The target was subunit E of an NAD(P)H-dependent oxidoreductase from Bacillota, possibly a single domain of it. The site was a largely helical surface with an adjoining loop, and the binder was a 125-residue nanobody, numbered sequentially along its chain.

The target sequence was: MCDEKNEELIFKEKLDETVESFGKGSQEGAKVSIRNCQDFFGCVSISHQKQIAQAFEIDEKYIKTIIKFIPSIKESKVEYEIVCCSGPRCAKNGLMEVLKTVKKELGMDFNETSTDGKIRLRTQNCFKKCKDGPNIMINGKFYHHMDAEKTKEVLEKIK

The starting nanobody was: QVQLVESGGGSVQAGGSLRLSCAASGNTLYYLEYGWFRQGPGKEREGVASIEQSGGRTYYTDSVKGRFTISQDNAKNTIYLQMNSLKPEDTAMYFCAGLGPIPLGQDKPTFKIYWGRGTQVTVSS

Modelled complex:
């Protein structure tokens, strides 16, 4: 019941302990702290990356290098992955209106993660479902025959 | 200078198995972790599995958990990836990688990923 503020304090105390144990500049200490952050929060946000970098006196670039290397680390807690078709056949079926609506409704561009970290938006060349297009896929579920209004309705359900 | 050389790639039917090997040579002082990455057609390179050099703790991307096993033989400086229950979506160029090193005698540690040349794995349906 005690919330994210209490959890951040607990994490900070653990981070300080790790810095004391491994020493500033420690590659292993930074890796442990990244792992602890992932285990505790489910992700290692940009804010947490800065916090770990500052505590160890290590450039943020190197924190990202460690994160890229460990396959289970997430930089955000994505709840929805939205994939839009970008194939040529879908473009003739009104895909451009669908893509415009997706970007407008989410306030995002493709290959971005939303500011709250919950939505990842990308494209894929072909779903092999062009006859049913325009297509979008949300967390692996396909939505067929999309238009601007249907796109808006589907996206409102995920906020 | 660290060199990573992969072997064991090839073609296999869906459901089959392959074992990749990665020989690490040169100045391999104090790597924190070894890993396997892959890059499929038209995709970005993604991490698959990693193993801490000290203590042997392993990490996996969700899509390979339960099917792939990373391991190491420290006496041979060799890292393995056992790939079971292979699927067509596992088709990719597979790269061995090392995180580090922490060089003895350097004033500033650097975080760097060292890459192998890659070995192709093709899984047909």
């Amino acid at each position: 019941m005690c919330d994210e503020k209490n959890e951040e304090l607990i994490f900070k105390e653990k981070l300080d302990e790790t810095v004391e144990s491994f020493g500033k500049g420690s590659q292993e200490g930074a890796k442990v702290s990244i792992r602890n952050c992932q285990d505790f929060f489910g992700c290692v946000s940009i804010s947490h990356q800065k916090q770990i970098a500052q505590a160890f006196e290590i450039d943020e670039k190197y924190i990202k290098t460690i994160i890229k290397f460990i396959p289970s680390i997430k930089e955000s807690k994505v709840e929805y992955e939205i994939v839009c078709c970008s194939g040529p056949r879908c473009a003739k079926n009104g895909l451009m209106e669908v893509l415009k609506t997706v970007k407008k409704e989410l306030g995002m561009d493709f290959n971005e993660t939303s500011t709250d970290g919950k939505i990842r938006l990308r494209t894929q060349n072909c779903f092999k479902k062009c006859k049913d297009g325009p297509n979008i896929m949300i967390n692996g579920k396909f939505y067929h025959h999309m238009d601007a209004e249907k796109t808006k309705e589907v996206l409102e359900k995920i906020k | 200078q660290v060199q990573l050389v992969e072997s064991g790639g090839g073609s296999v039917q869906a459901g089959g198995s392959l074992r990749l090997s990665c020989a690490a040579s040169g100045n391999t002082l104090y790597y924190l972790e070894y890993g396997w990455f892959r890059q499929g057609p038209g995709k970005e390179r993604e991490g698959v599995a990693s193993i801490e050099q000290s203590g042997g703790r392993t990490y996996y991307t969700d899509s390979v958990k339960g099917r792939f096993t990373i391991s190491q033989d420290n006496a041979k400086n060799t890292i393995y990836l056992q790939m079971n229950s292979l699927k067509p979506e596992d088709t990719a160029m597979y790269f061995c990688a090392g995180l580090g090193p922490i060089p003895l005698g350097q004033d500033k540690p650097t975080f760097k990923i060292y890459w192998g040349r890659g070995t192709q794995v093709t899984v047909s349906s």

Nothing was measured at the bench: the structures were computed, and every effect was judged from how a predictive model rated the interface.

At the outset, the target's F69 was surrounded by the binder's E33, F37, S50, A97, L99 and I113. Nearby, the target's K31 formed salt bridges with the binder's E33 and E52, while Y59 in CDR2 lay against target residues R35, I70 and P71. A script chose the swaps, making each mutant from the incumbent, the best design up to that point.

The first mutant combined Y34R in CDR1 with P109L in CDR3 and was predicted to boost binding. Position 34 only grazed the target's F69 before and after, while the faint contact at 109 moved from target G25 and Q27 to Y62. Elsewhere, the binder's L32 gained packing and a backbone hydrogen bond with target K31, and I113 reached target K68. The gain may have been indirect and could not be assigned to either swap. Both were carried forward.

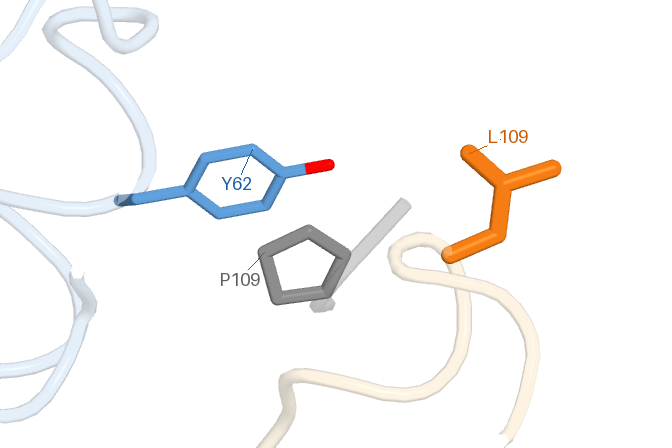
P109L near target Y62, with the old binder laid onto the new pose; in the close-ups, old side chains are gray, new ones orange and target residues blue. The close-ups each come from a single predicted structure, whose polar contacts are dashed; the text counts only contacts that most of the models share.

E33I, in CDR1, was expected to help and entered the incumbent. The glutamate had paired with target K31 while lying against F69; isoleucine kept only the contact with the ring. A nonpolar neighbor probably suited F69 better, and the binder's E52 still supplied a charge partner for K31. The binder's S50 also traded packing on F69 for a hydrogen bond to its backbone, although the new contacts from L32's backbone and from I113 were lost.

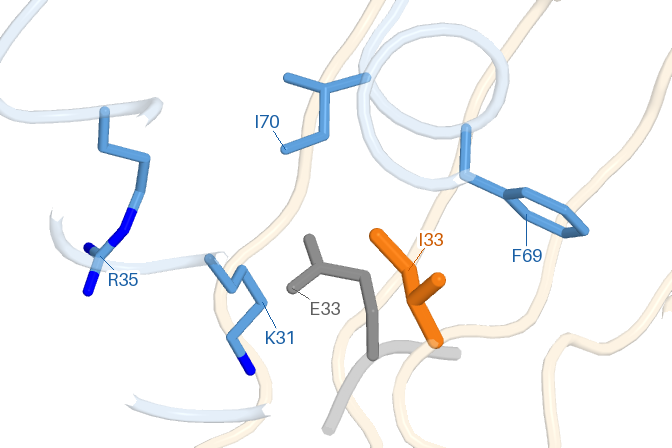
E33I among target K31, R35, F69 and I70.

The CDR3 swap T110S made no appreciable difference to predicted binding and was not kept. Threonine had no consistent target contact, and serine merely brushed target Q27 and Y62, so the missing methyl group apparently mattered little.

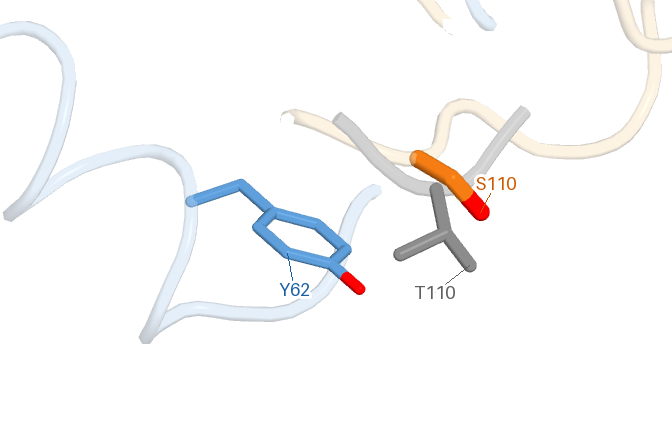
T110S beside target Y62.

With L99R and D107P, both in CDR3, the nanobody was far less likely to bind, by the model, and the pair was discarded. No reliable pose emerged. D107 had made no lasting contact, whereas L99 had rested on target Y62, T65, I66 and F69. A charge in that largely nonpolar patch was a plausible cause, though proline could also have distorted the loop.

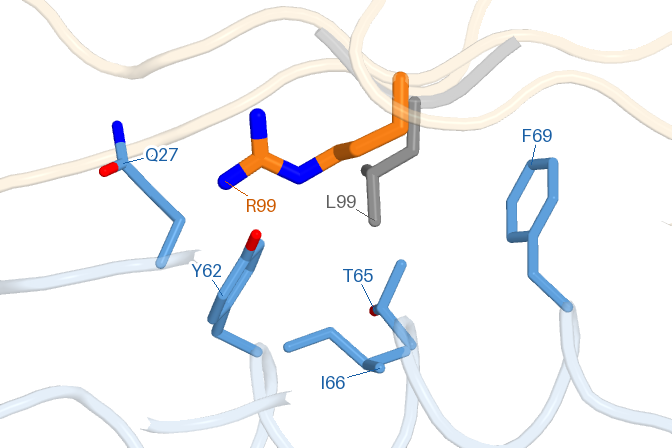
L99R laid onto the earlier design's pose, with target Y62, T65, I66 and F69.

Pairing R34N in CDR1 with E52L in CDR2 was predicted to diminish binding severely, and the incumbent stood. The model could not place this mutant with confidence. R34 had scarcely reached target F69, but E52 had formed a salt bridge with K31 that leucine could not reproduce. That loss was the likelier explanation, although the swaps were not separated.

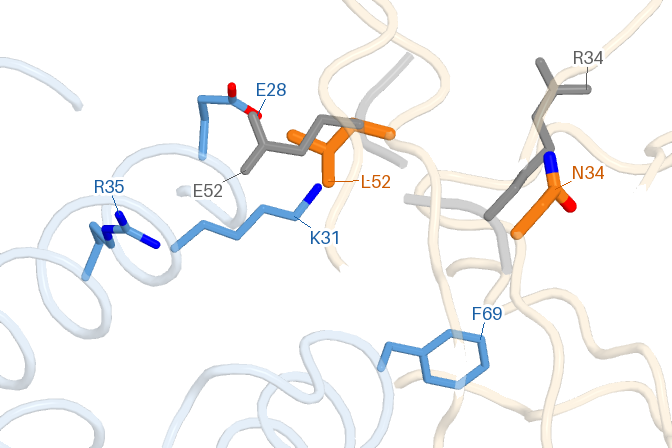
E52L and R34N with target E28, K31, R35 and F69.

A97W and I113Y, together in CDR3, were expected to hurt badly and were dropped. Both original residues had touched target F69, with I113 also meeting T65, and the mutant had no dependable pose. The aromatic replacements may have overfilled the space around F69, though either could have been responsible.

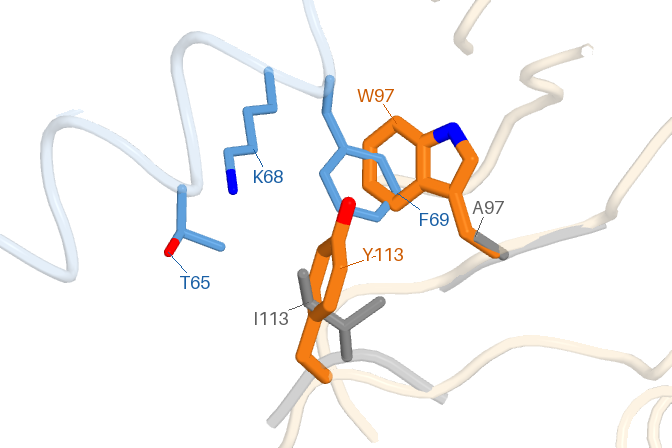
I113Y and A97W laid onto the earlier design's pose, near target T65, K68 and F69.

The CDR3 pair D107R and I113A made the nanobody more likely to bind, by the model, and this mutant became the incumbent. Position 107 stayed clear of the target with either charge. Alanine at 113 kept the contact with target F69 but gave up T65, while the binder's F111 left target Y62 and formed a backbone hydrogen bond to Q27. A smaller side chain may have let the loop settle differently, but a contribution from the charge reversal could not be excluded.

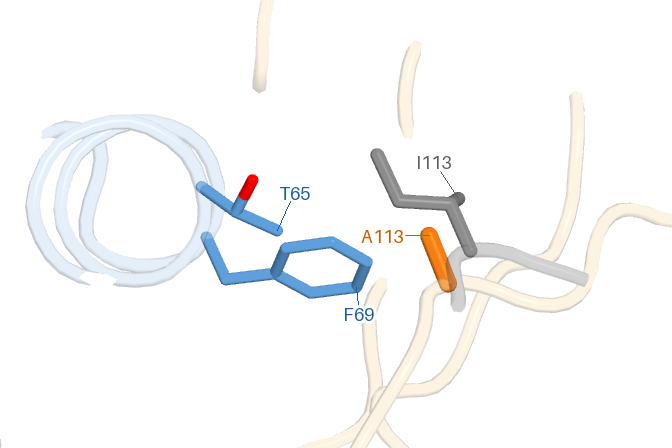
I113A beside target T65 and F69.

Binding was predicted to diminish with L32Y in CDR1 and T110S in CDR3, so neither was retained. Tyrosine hydrogen-bonded to the backbone of target Q27 but lost leucine's packing against E28. Serine lost the contact that T110 made with target Y62 in this incumbent. The binder's E52 also lost a salt bridge that it now had with target R35, and F111 lost its hydrogen bond to Q27. These losses apparently outweighed the new bond.

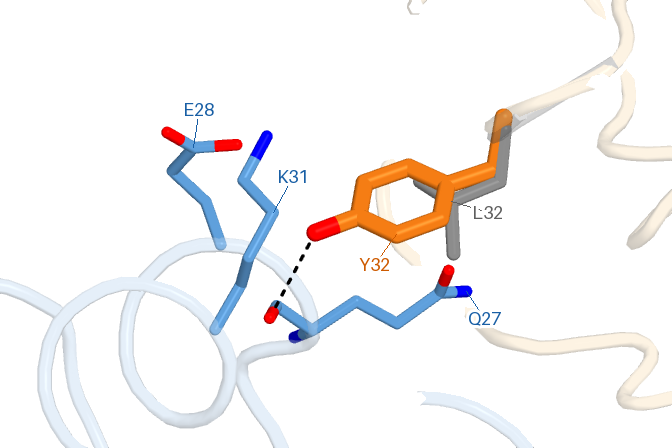
L32Y with target Q27, E28 and K31, the old binder laid onto the new pose.

The CDR2 swaps R57Y and Y59K were expected to hurt greatly and were rejected. Tyrosine at 57 still lay against target R35 and removed a close approach of like charges. Lysine at 59, however, kept only target I70 and P71, losing R35. Replacing an aromatic ring with a positive charge near that arginine may have been costly, but neither swap was isolated.

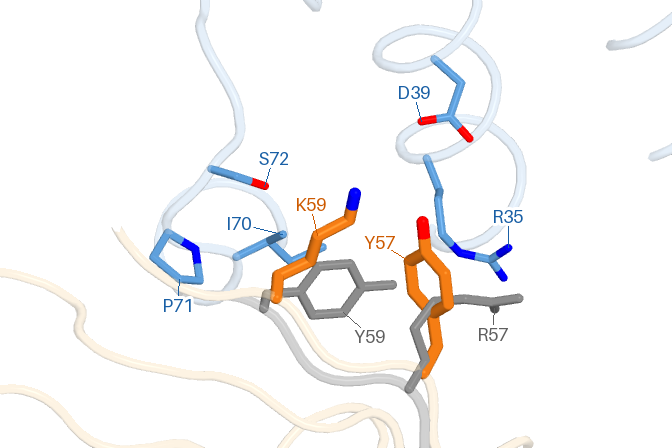
Y59K and R57Y near target R35, I70 and P71.

K108R, in CDR3, left predicted binding essentially unchanged, and the incumbent remained. Arginine reached target G25, where lysine had made no stable contact, but this peripheral addition seemed to offer little.

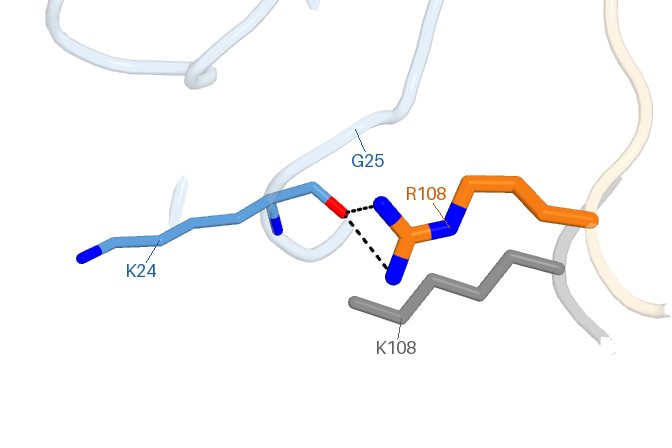
K108R near target K24 and G25.

A mutant carrying E52K in CDR2 and G98S in CDR3 was much less likely to bind, by the model, and was set aside. It yielded no trustworthy pose. E52 had paired with target K31 and R35, so a lysine there would probably have been repelled. G98 had only skimmed target F69, though replacing a glycine could also have constrained the loop.

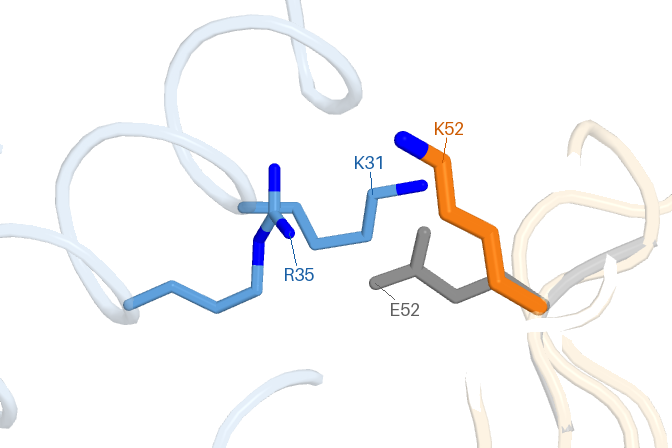
E52K laid onto the earlier design's pose, with target K31 and R35.

L104N with K108R, both in CDR3, was expected neither to help nor to hurt and was not adopted. Position 104 had no persistent target contact as leucine or asparagine, and R108 again met target G25 without evident benefit.

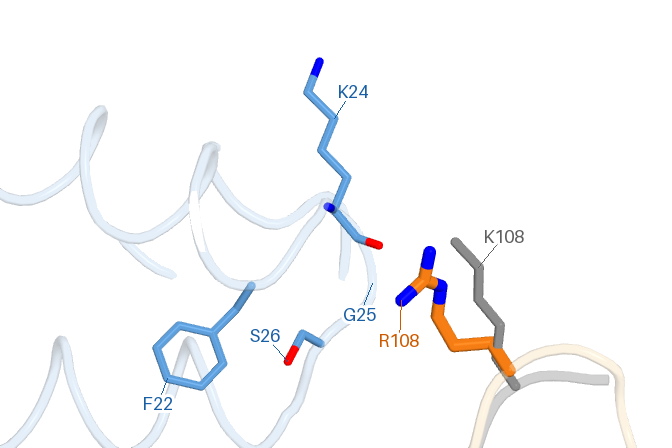
K108R beside target F22, K24, G25 and S26.

The model gave about the same prospect of binding to the CDR3 pair L99M and I102V, leaving the incumbent in place. Methionine preserved leucine's contacts with target T65, I66 and F69, suggesting that another nonpolar chain of similar size could fill this patch. Position 102 remained away from the target.

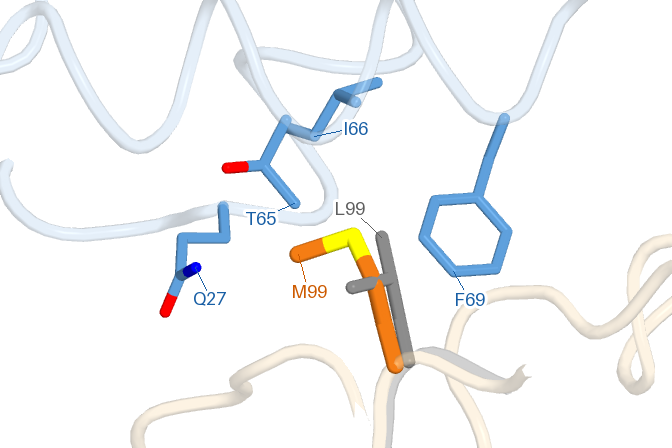
L99M against target T65, I66 and F69.

L32Y on its own was predicted to diminish binding and was not kept. Tyrosine formed hydrogen bonds with target E28, K31 and the Q27 backbone, yet no longer packed against E28. Once more the binder's E52 lost target R35 and F111 lost its bond to Q27, while L99 also left target I66. The larger ring probably shifted the interface, at a cost that the added hydrogen bonds did not repay.

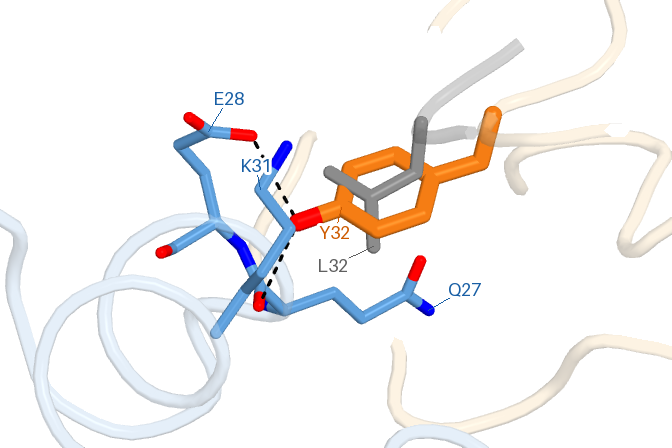
L32Y among target Q27, E28 and K31.

I33L in CDR1 with A113D in CDR3 had little effect on predicted binding, and the incumbent was retained. Leucine kept target F69 and added I70, while aspartate still touched F69, so position 113 apparently did not have to be nonpolar. The binder's F111 exchanged its hydrogen bond to target Q27 for packing on Y62 and I66, suggesting that this bond was replaceable.

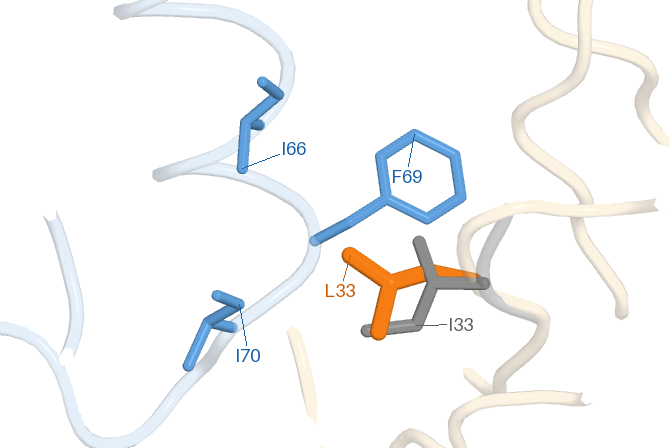
I33L near target I66, F69 and I70, the old binder laid onto the new pose.

The CDR2 swap E52Q was expected to hurt severely and was rejected. Glutamine still lay against target K31 but could not form the salt bridges with K31 and R35; the hydrogen bond from the binder's F111 to target Q27 also disappeared. Because glutamine nearly matches glutamate in shape, the result pointed to the negative charge itself, consistent with the mutants containing E52L and E52K.

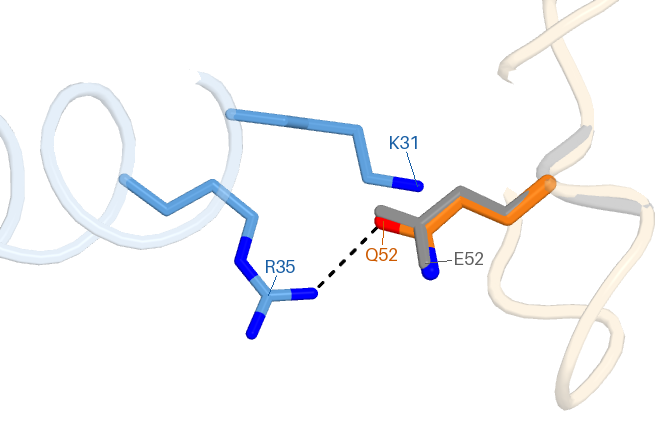
E52Q with target K31 and R35, the old binder laid onto the new pose.

For Y59W, also in CDR2, the model predicted sharply diminished binding, and tyrosine stayed. Tryptophan met the same target residues, R35, I70 and P71, but a salt bridge between the binder's framework D62 and target K74 was lost. The bulkier ring may have displaced this edge of the interface, although the contacts did not fully explain so large an effect.

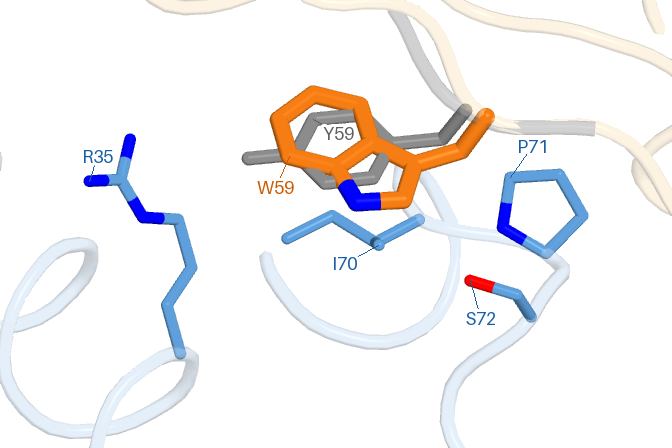
Y59W beside target R35, I70, P71 and S72.

Combining R57Q in CDR2 with A97Q in CDR3 made binding far less likely, by the model, and neither swap was kept. Glutamine at 57 relieved the like-charge pairing with target R35 but retained only a glancing contact. Glutamine at 97 still touched target F69, while the binder's A113 lost that ring and F111 lost its bond to target Q27. Crowding at F69 and weaker packing on R35 were both possible causes.

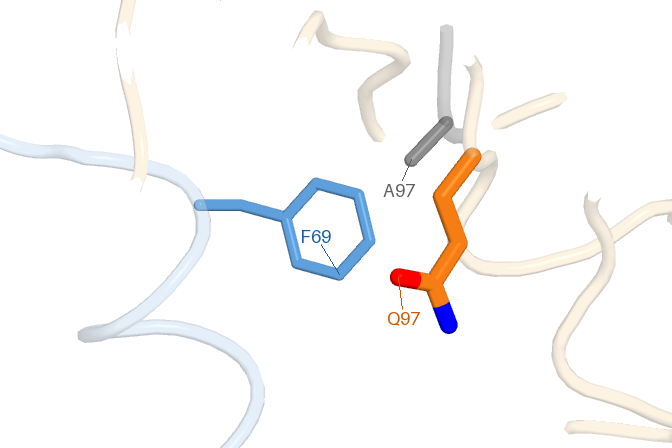
A97Q beside target F69.

The best design overall carried E33I, Y34R, D107R, P109L and I113A. It had a confidently modelled interface and was far more likely to bind than the starting nanobody, by the model.

Its sequence was: QVQLVESGGGSVQAGGSLRLSCAASGNTLYYLIRGWFRQGPGKEREGVASIEQSGGRTYYTDSVKGRFTISQDNAKNTIYLQMNSLKPEDTAMYFCAGLGPIPLGQRKLTFKAYWGRGTQVTVSS

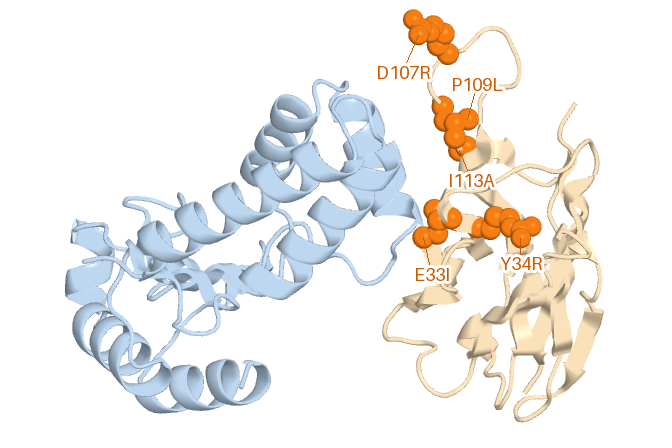
The final complex, with the target in pale blue, the binder in pale orange and side chains that differ from the start as orange spheres.

The predictions favored a snug, mostly nonpolar setting for the target's F69. On the binder, this meant isoleucine or leucine at 33, leucine or methionine at 99 and small residues at 97 and 113, supported by F37 and a hydrogen bond from S50. The target's K31 and R35 called for a negative charge at binder position 52. Tyrosine was preferred at 59, across target R35, I70 and P71, and leucine at 32, against target Q27, E28 and K31. Binder positions 102, 104 and 108 appeared tolerant of the swaps tried.

The predictions argued most directly against removing the charge at binder position 52 or enlarging 32 and 59. From paired swaps alone, they also discouraged bulk at 97, arginine at 99 and replacing R57, despite its proximity to target R35. Overall, they favored preserving the fit around F69 and the salt bridges beside it over adding contacts at the rim.